# Substitutions in a minibinder against a DUF559 domain-containing protein

The target is a DUF559 domain-containing protein from Pasteurellaceae.

Target sequence: MRNQNKQLAQYATELRRNMTDAEYALWYHLRNKNFCGIRFNRQVIIGRYIVDFCCRRLKLIIELDGIQHIEQARYDLERTKYLNNKGYKVIRFWNDEVLTKIDNVLEEIYIEIEQLSPLSLRQLPP

Starting binder sequence: MSERAEKGIEDLVKAIEIAQALGNSSLKRALKQVLSLPTGEDVADAMEKVLKENPELKEKLNQ

The two are predicted to dock like this:
Amino acid sequence: MRNQNKQLAQYATELRRNMTDAEYALWYHLRNKNFCGIRFNRQVIIGRYIVDFCCRRLKLIIELDGIQHIEQARYDLERTKYLNNKGYKVIRFWNDEVLTKIDNVLEEIYIEIEQLSPLSLRQLPP
Amino acid sequence: MSERAEKGIEDLVKAIEIAQALGNSSLKRALKQVLSLPTGEDVADAMEKVLKENPELKEKLNQ
């Protein structure tokens, strides 16, 4: 157990150092509270998983996926179920959506933030 | 996992491949949202709706 936690932390550190192009493109908009004043962190450990982007306050996870993996669908279902049981909402985007349609991606994230926020915090128009 | 859930996941994966081959970005987006659901039964429910709305996709899945 202790060795697994140490290995997971080490792997998360490596992922934070080595961004994909899609991760960099989205992170550019989310970093430093640049998006709706919301703090996102990258490569966050939640239980046994490392998630791409996380806002802990809203319990919102954003995952970026490649299209090419049939076996990945079953893994993704188990992963989403686990994270949902921890109270997190998971939204997913294809890497090519981020790279070619970033404005659409950001609009969808904004809608999720709005839906997850208390009404008193919905003072920030687009 | 139930037979219905297994079929739902199989249909989803094939549908994603079809949408990619066709370059149909809006269908790819809809199928990504289905892929984000937490259970195979939820996937099966969502795929039933997708196939009703996209009968040509349903035809191709049966090939």

Every structure and every change in binding described here is a computed prediction, not a measurement.

## Step 1: Ile16 to Lys, Arg29 to Glu

Changing binder Ile16 to Lys and Arg29 to Glu is predicted to destabilize the complex relative to the starting design, our baseline. Ile16, on helix 1, rests against target Trp94, while Arg29, on helix 2, forms salt bridges with target Glu97 and Glu108. The variant cannot be placed reliably, but a glutamate facing those acids would probably be repelled.

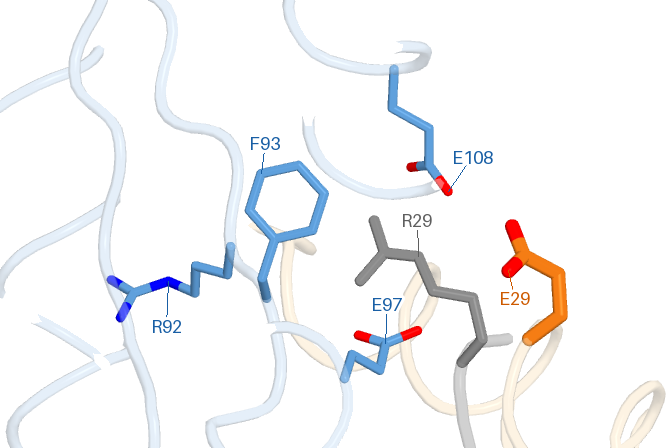
Binder Arg29 to Glu, with the old side chain gray, the new one orange, and target Arg92, Phe93, Glu97 and Glu108 blue. The close-ups each come from a single predicted structure, whose polar contacts are dashed; the text goes by what most predictions agree on, which may be fewer bonds.

## Step 2: Glu6 to Lys, Ile16 to Ala

Computed binding goes down with Glu6 to Lys and Ile16 to Ala. Binder Glu6 pairs with target Arg74, so lysine would put like charges together, and alanine would cover less of target Trp94. Without a dependable pose, either could be responsible.

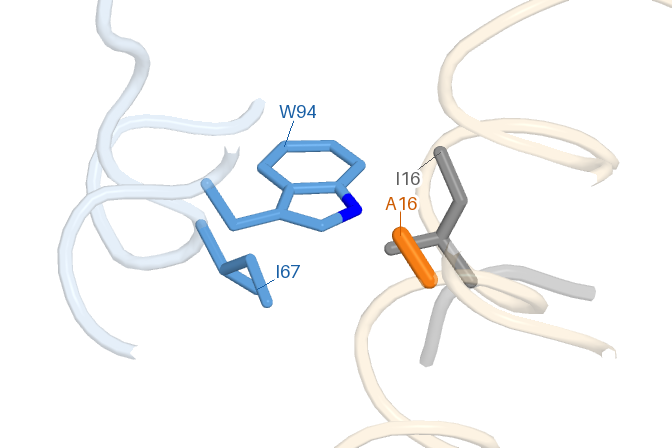
Binder Ile16 to Ala beside target Ile67 and Trp94.

## Step 3: Ser25 to Thr, Leu37 to Ile

Ser25 to Thr with Leu37 to Ile leaves computed binding about level, and the baseline stays. Binder Ser25 only grazes target Lys101, as Leu37 does target Leu77 and Thr80. The new pose is uncertain, but conservative changes at such marginal contacts plausibly matter little.

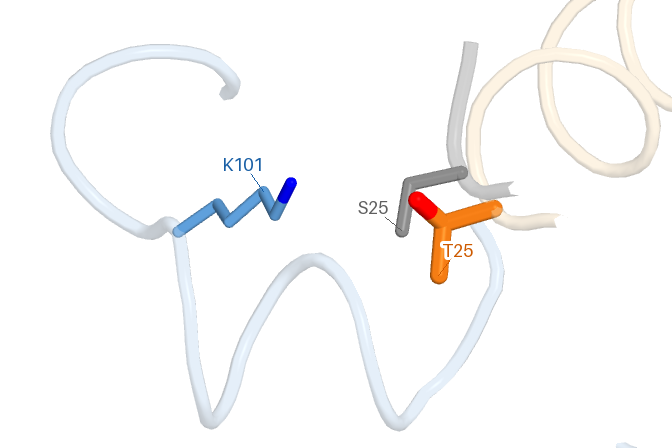
Binder Ser25 to Thr near target Lys101.

## Step 4: Arg29 to Asn, Leu35 to Val

Together, Arg29 to Asn and Leu35 to Val are predicted to destabilize the complex. Neutral asparagine cannot keep the salt bridges to target Glu97 and Glu108, and valine may fall short of target Ala73, which leucine reaches. No trustworthy pose is available to check this.

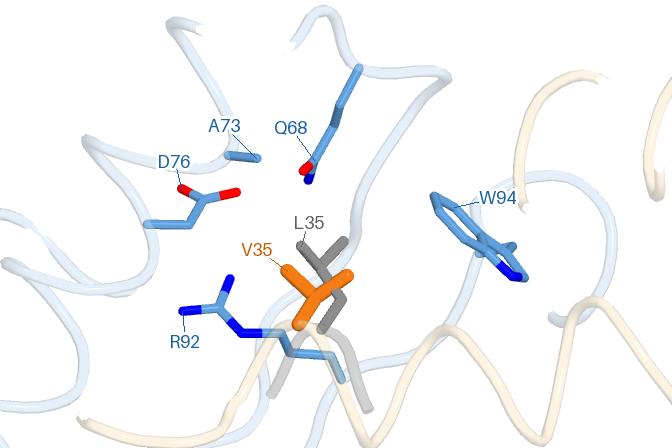
Binder Leu35 to Val among target Gln68, Ala73, Asp76, Arg92 and Trp94.

## Step 5: Asn24 to Ser, Arg29 to Asn

With Asn24 to Ser and Arg29 to Asn, computed binding goes down. The variant's placement is unresolved, but binder Asn24 has no consistent target contact to lose, so the missing Arg29 salt bridges are the likelier cause.

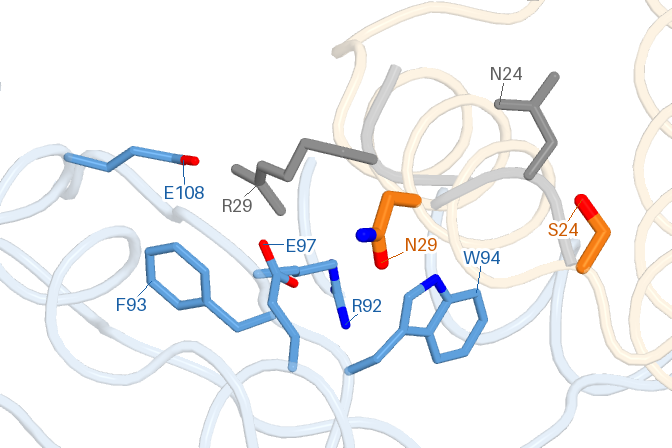
Binder Arg29 to Asn and Asn24 to Ser, with target Arg92, Phe93, Trp94, Glu97 and Glu108.

## Step 6: Val13 to Glu, Lys28 to Arg

Val13 to Glu plus Lys28 to Arg is predicted to destabilize the complex. Binder Val13 lies against target Ile70, an unpromising neighbour for a carboxylate. Binder Lys28 lies along target Trp94, shares a backbone hydrogen bond with it, and pairs with target Asp96. Since arginine keeps that charge, suspicion falls on Glu13, though no reliable pose supports this.

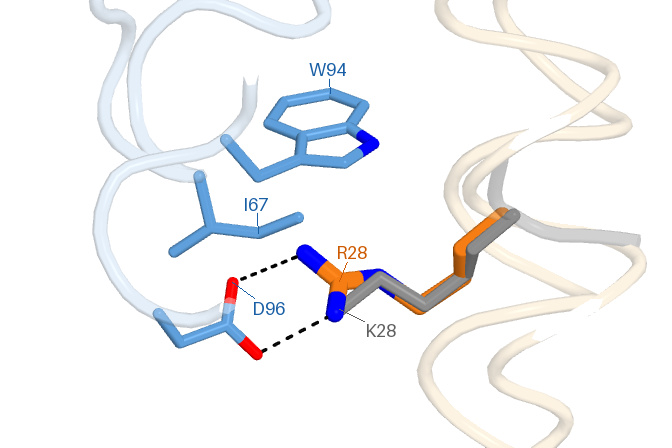
Binder Lys28 to Arg beside target Ile67, Trp94 and Asp96.

## Step 7: Lys32 to Arg, Thr39 to Ser

Computed binding goes up sharply with Lys32 to Arg and Thr39 to Ser, and both enter the baseline. Binder Lys32 sits against target Arg92, Phe93 and Trp94 and pairs with Asp65. Arginine keeps the aromatic contacts, hydrogen-bonds to the backbone of target Arg92, and pairs instead with target Glu97 and Glu108. Its broad guanidinium group can serve several acceptors at once, which probably suits this site.

The neighbours adjust too. Binder Arg29 gives up those glutamates and target Phe93, binder Leu35 gains target Arg92 and Trp94, and binder Ile16 gains target Gln68. Residue 39 only brushes target Leu77 before and after, so Arg32 is the likelier contributor, although the substitutions are not tested apart.

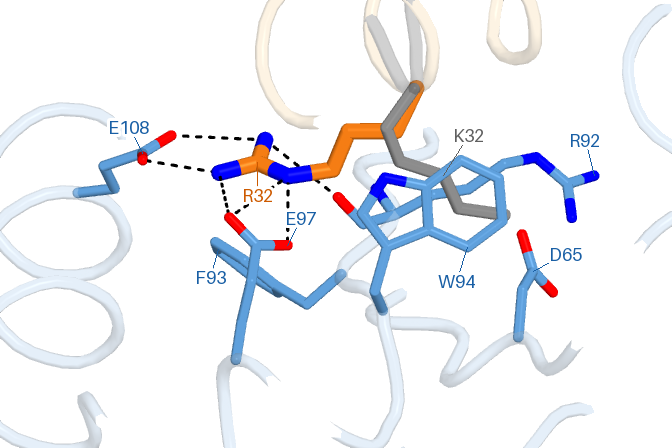
Binder Lys32 to Arg among target Asp65, Arg92, Phe93, Trp94, Glu97 and Glu108.

## Step 8: Lys28 to Glu, Pro38 to Thr

Lys28 to Glu and Pro38 to Thr are predicted to destabilize the complex severely. No convincing pose emerges, but charge reversal at 28 would turn attraction to target Asp96 into repulsion. Binder Pro38 only skims the target helix from Leu77 to Asn84, though replacing it could also loosen the binder's loop.

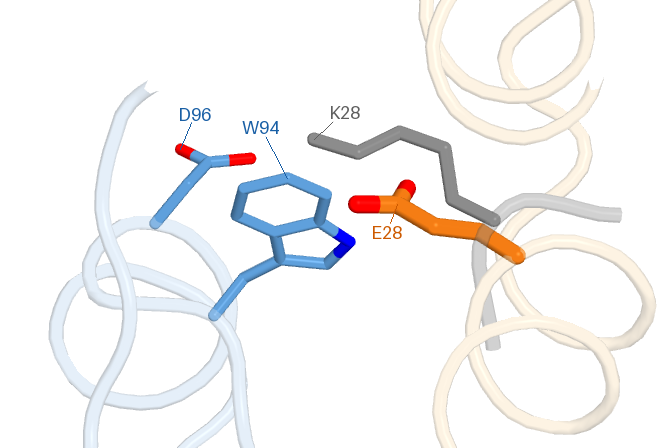
Binder Lys28 to Glu beside target Trp94 and Asp96.

## Step 9: Gln33 to Lys, Ser36 to Ile

The combination of Gln33 to Lys and Ser36 to Ile is predicted to stabilize the complex and becomes the baseline. Where serine hardly reaches the target, Ile36 settles onto its strand at Val90, Ile91 and Arg92, plausibly burying more nonpolar surface. Binder residue 33 goes from no persistent contact to a glancing one with target Glu108, where a positive charge may help. Meanwhile, binder Ile16 trades target Gln68 for Ile67, and binder Val13 and Leu35 lose target His69 and Gln68, respectively.

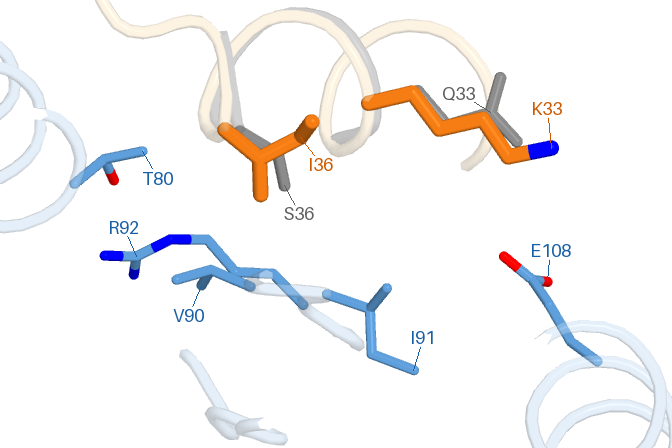
Binder Ser36 to Ile and Gln33 to Lys, with target Thr80, Val90, Ile91, Arg92 and Glu108.

## Step 10: Ile9 to Trp, Ile36 to Glu

Computed binding goes down for Ile9 to Trp with Ile36 to Glu. Binder Trp9 keeps target Leu77 and adds Ala73. Binder Glu36 keeps target Ile91 and Arg92 and hydrogen-bonds to the latter's backbone, but loses Val90. The new contacts may not repay the cost of partly burying a charge.

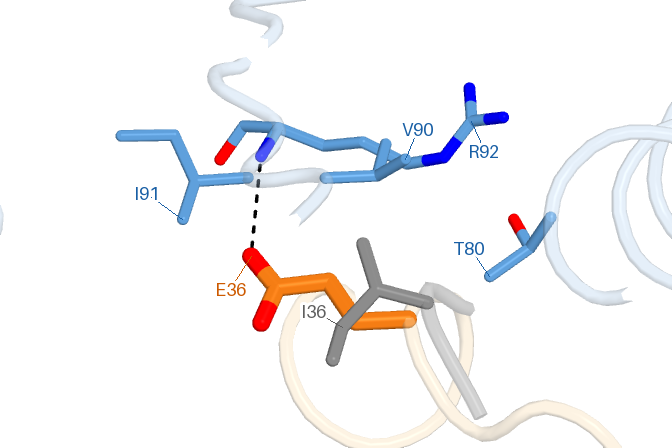
Binder Ile36 to Glu beside target Thr80, Val90, Ile91 and Arg92.

## Step 11: Ile9 to Glu, Arg32 to Leu

Ile9 to Glu with Arg32 to Leu sends computed binding far down. Leucine can make none of Arg32's polar bonds, and Glu9 would set a charge against target Leu77, where isoleucine makes a hydrophobic contact. Both explanations are inferences, as the variant has no settled pose.

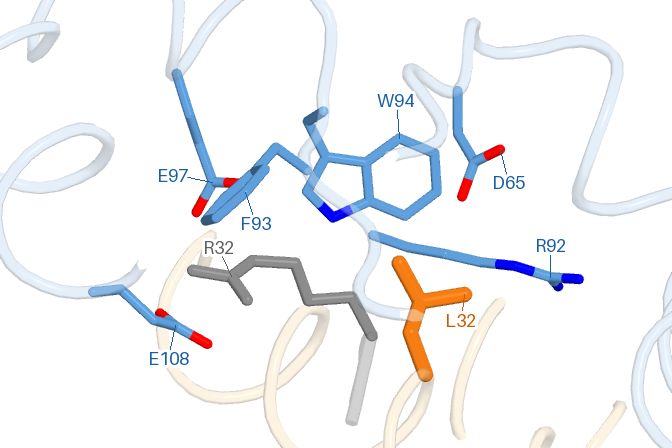
Binder Arg32 to Leu among target Asp65, Arg92, Phe93, Trp94, Glu97 and Glu108.

## Step 12: Glu6 to Lys, Ile16 to Arg

Changing Glu6 to Lys and Ile16 to Arg is predicted to destabilize the complex greatly. Binder Ile16 now nestles among target Ile67, Ile70 and Trp94, a hydrophobic patch unlikely to welcome a charge. Lys6 would also forfeit the salt bridge to target Arg74. The resulting geometry is uncertain.

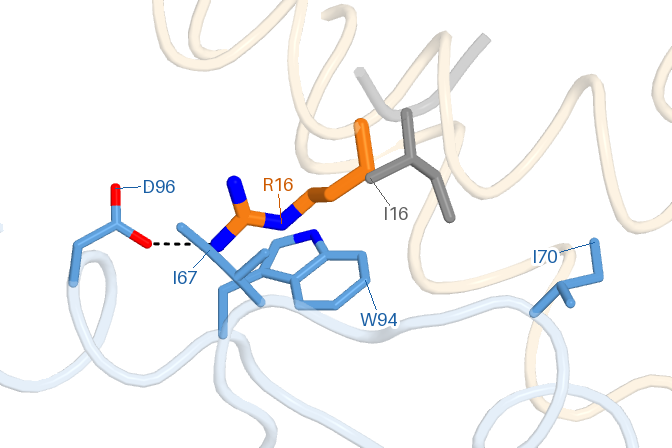
Binder Ile16 to Arg near target Ile67, Ile70, Trp94 and Asp96.

## Step 13: Ile36 to Tyr, Gly40 to Val

After Ile36 to Tyr and Gly40 to Val, computed binding goes down steeply. Tyrosine retains target Ile91 and Arg92 but not Val90, and the contact shifts seen in step 9 at binder Val13, Ile16 and Leu35 reverse. The ring may be too bulky to seat well. Residue 40 stays at the fringe of target Leu77, though valine could strain the binder's own backbone.

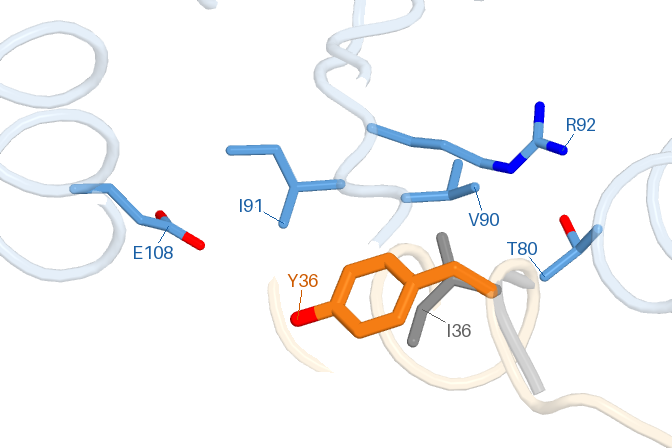
Binder Ile36 to Tyr with target Thr80, Val90, Ile91, Arg92 and Glu108.

## Step 14: Lys28 to Gln, Ser39 to Phe

Lys28 to Gln and Ser39 to Phe are predicted to destabilize the complex strongly. Glutamine lacks the charge to pair with target Asp96, while phenylalanine adds bulk where serine just meets target Leu77. With no credible pose, lost attraction and possible crowding cannot be separated.

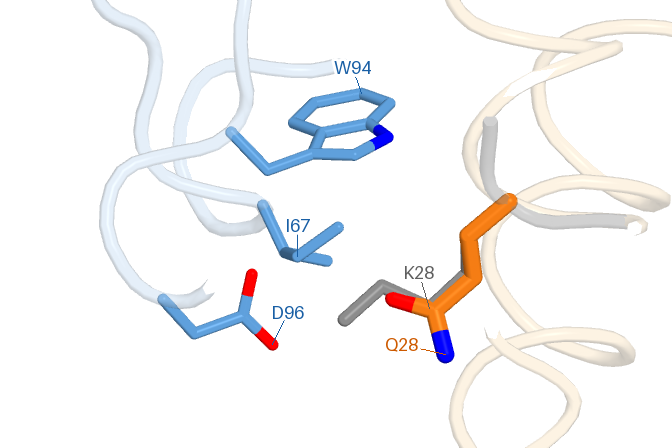
Binder Lys28 to Gln, laid onto the earlier design's pose, with target Ile67, Trp94 and Asp96.

## Step 15: Glu17 to Leu, Arg32 to Asn

Computed binding goes far down with Glu17 to Leu and Arg32 to Asn. Binder residue 17 contacts target Ile70 either way. Asn32 hydrogen-bonds to target Asp65 and touches Arg92 and Trp94, but loses Phe93, the backbone hydrogen bond and the salt bridges, which probably explains much of the drop. Binder Arg29 recovers target Glu108, apparently without compensating, while binder Ile16 and Ile36 lose target Ile67 and Ile91, respectively.

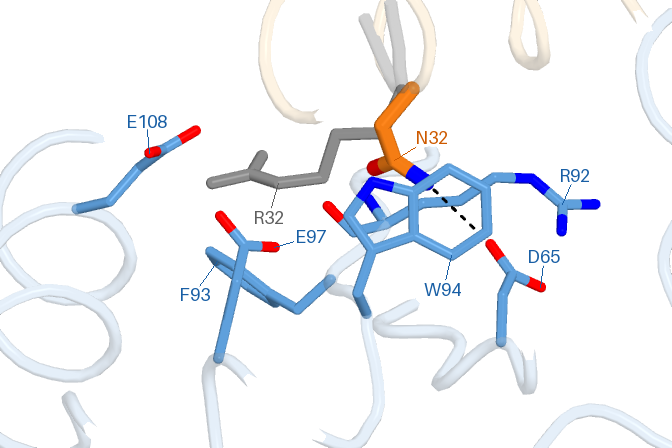
Binder Arg32 to Asn among target Asp65, Arg92, Phe93, Trp94, Glu97 and Glu108.

## Step 16: Gln20 to Leu, Arg32 to Glu

Gln20 to Leu alongside Arg32 to Glu is predicted to destabilize the complex severely. The pose is undetermined, but leucine could plausibly keep Gln20's contact with target Ile67. An acid facing target Glu97 and Glu108 is the more obvious liability.

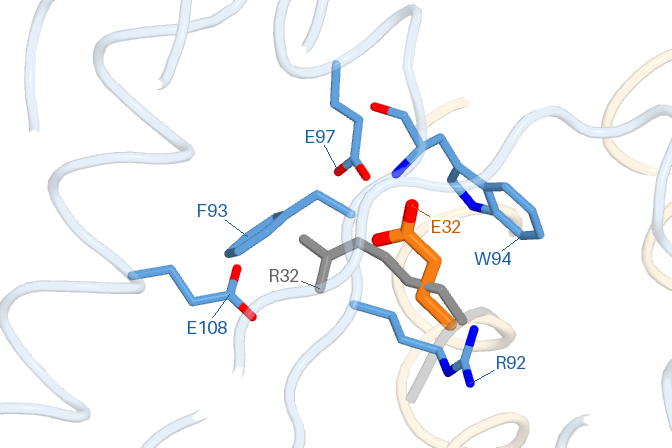
Binder Arg32 to Glu, laid onto the earlier design's pose, with target Arg92, Phe93, Trp94, Glu97 and Glu108.

## Step 17: Val13 to Glu, Lys28 to Arg

On the current baseline, Val13 to Glu and Lys28 to Arg again bring computed binding down. This time there is a pose to read: binder Arg28 preserves lysine's interactions with target Trp94 and Asp96, whereas residue 13 leaves target Ile70 for Ala73. That points toward the loss of valine's hydrophobic contact.

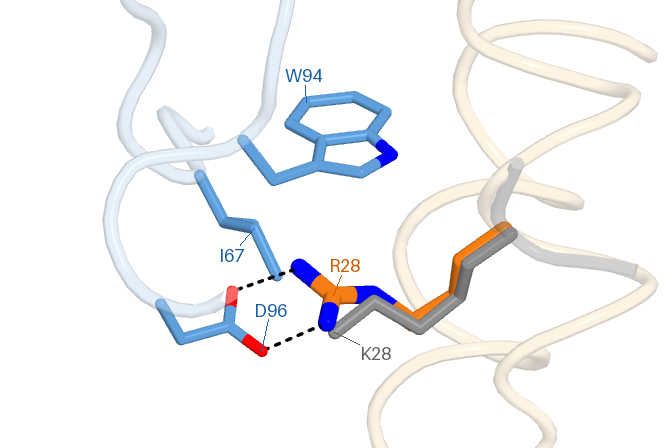
Binder Lys28 to Arg with target Ile67, Trp94 and Asp96.

## Step 18: Glu6 to Lys, Arg32 to Glu

With Glu6 to Lys and Arg32 to Glu, computed binding goes down sharply. The variant cannot be positioned with confidence, but Lys6 would face target Arg74, and Glu32 target Glu97 and Glu108. The binder's net charge is unchanged, suggesting that what matters is where the charges sit.

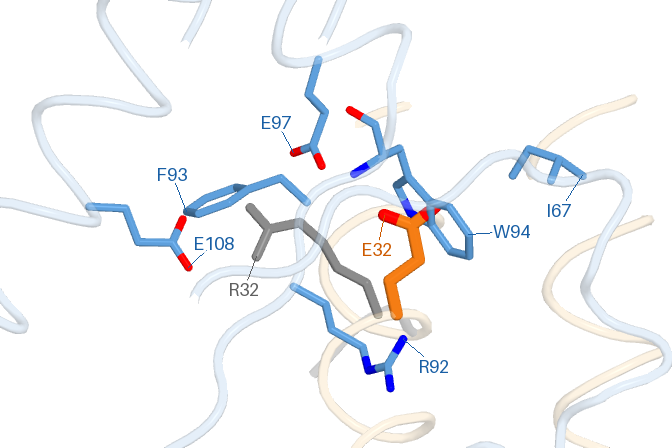
Binder Arg32 to Glu, laid onto the earlier design's pose, near target Ile67, Arg92, Phe93, Trp94, Glu97 and Glu108.

## Step 19: Ala21 to Ser, Leu27 to Ala

Ala21 to Ser and Leu27 to Ala are predicted to stabilize the complex, and both are kept. Neither binder position engages the target consistently before or after, so the contacts do not explain the gain.

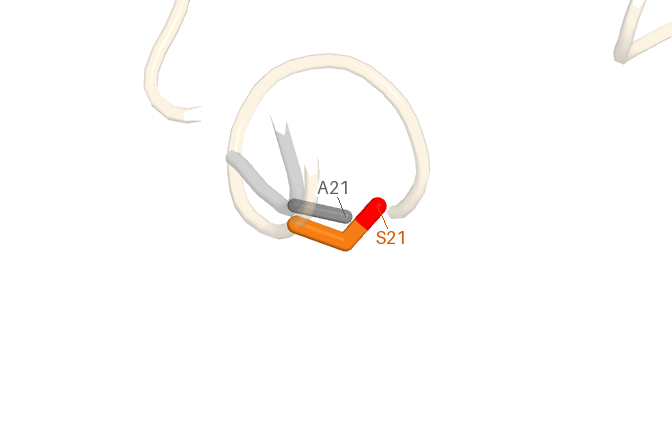
Binder Ala21 to Ser, with no target residue close enough to draw.

## The final design and what the target wants

The best design comes from step 19 and carries Ala21 to Ser, Leu27 to Ala, Lys32 to Arg, Gln33 to Lys, Ser36 to Ile and Thr39 to Ser. Its computed binding is far above the starting design's, and its interface is modelled with confidence.

Final binder sequence: MSERAEKGIEDLVKAIEIAQSLGNSSAKRALRKVLILPSGEDVADAMEKVLKENPELKEKLNQ

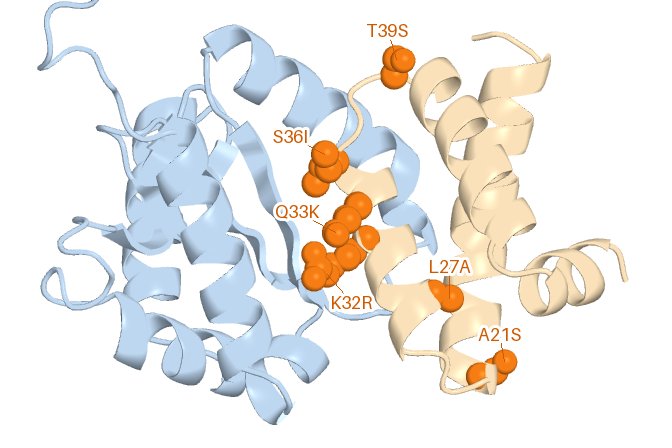
The whole final complex, with the target pale blue, the binder pale orange, and side chains that differ from the start as orange spheres.

The predictions favor a binder whose helix 2 covers the target strand from Val90 to Trp94 and offers positive charges to the nearby acids. Arginine is preferred at binder position 32, where it reaches target Glu97, Glu108 and the Arg92 backbone. Position 28 calls for a long, positive side chain that lies along target Trp94 and pairs with Asp96. Isoleucine at 36 fits target Val90, Ile91 and Arg92, with binder Leu35 alongside on target Arg92 and Trp94.

On helix 1, the predictions favor aliphatic residues: Ile9 against target Leu77, Val13 against target Ile70, and Ile16 against target Ile67 and Trp94. Because substitutions come in pairs, each positional preference remains an inference. With that caveat, the predictions argue against charges at binder positions 9, 13 and 16, glutamate or tyrosine at 36, and removing or reversing the positive charge at 28 or 32.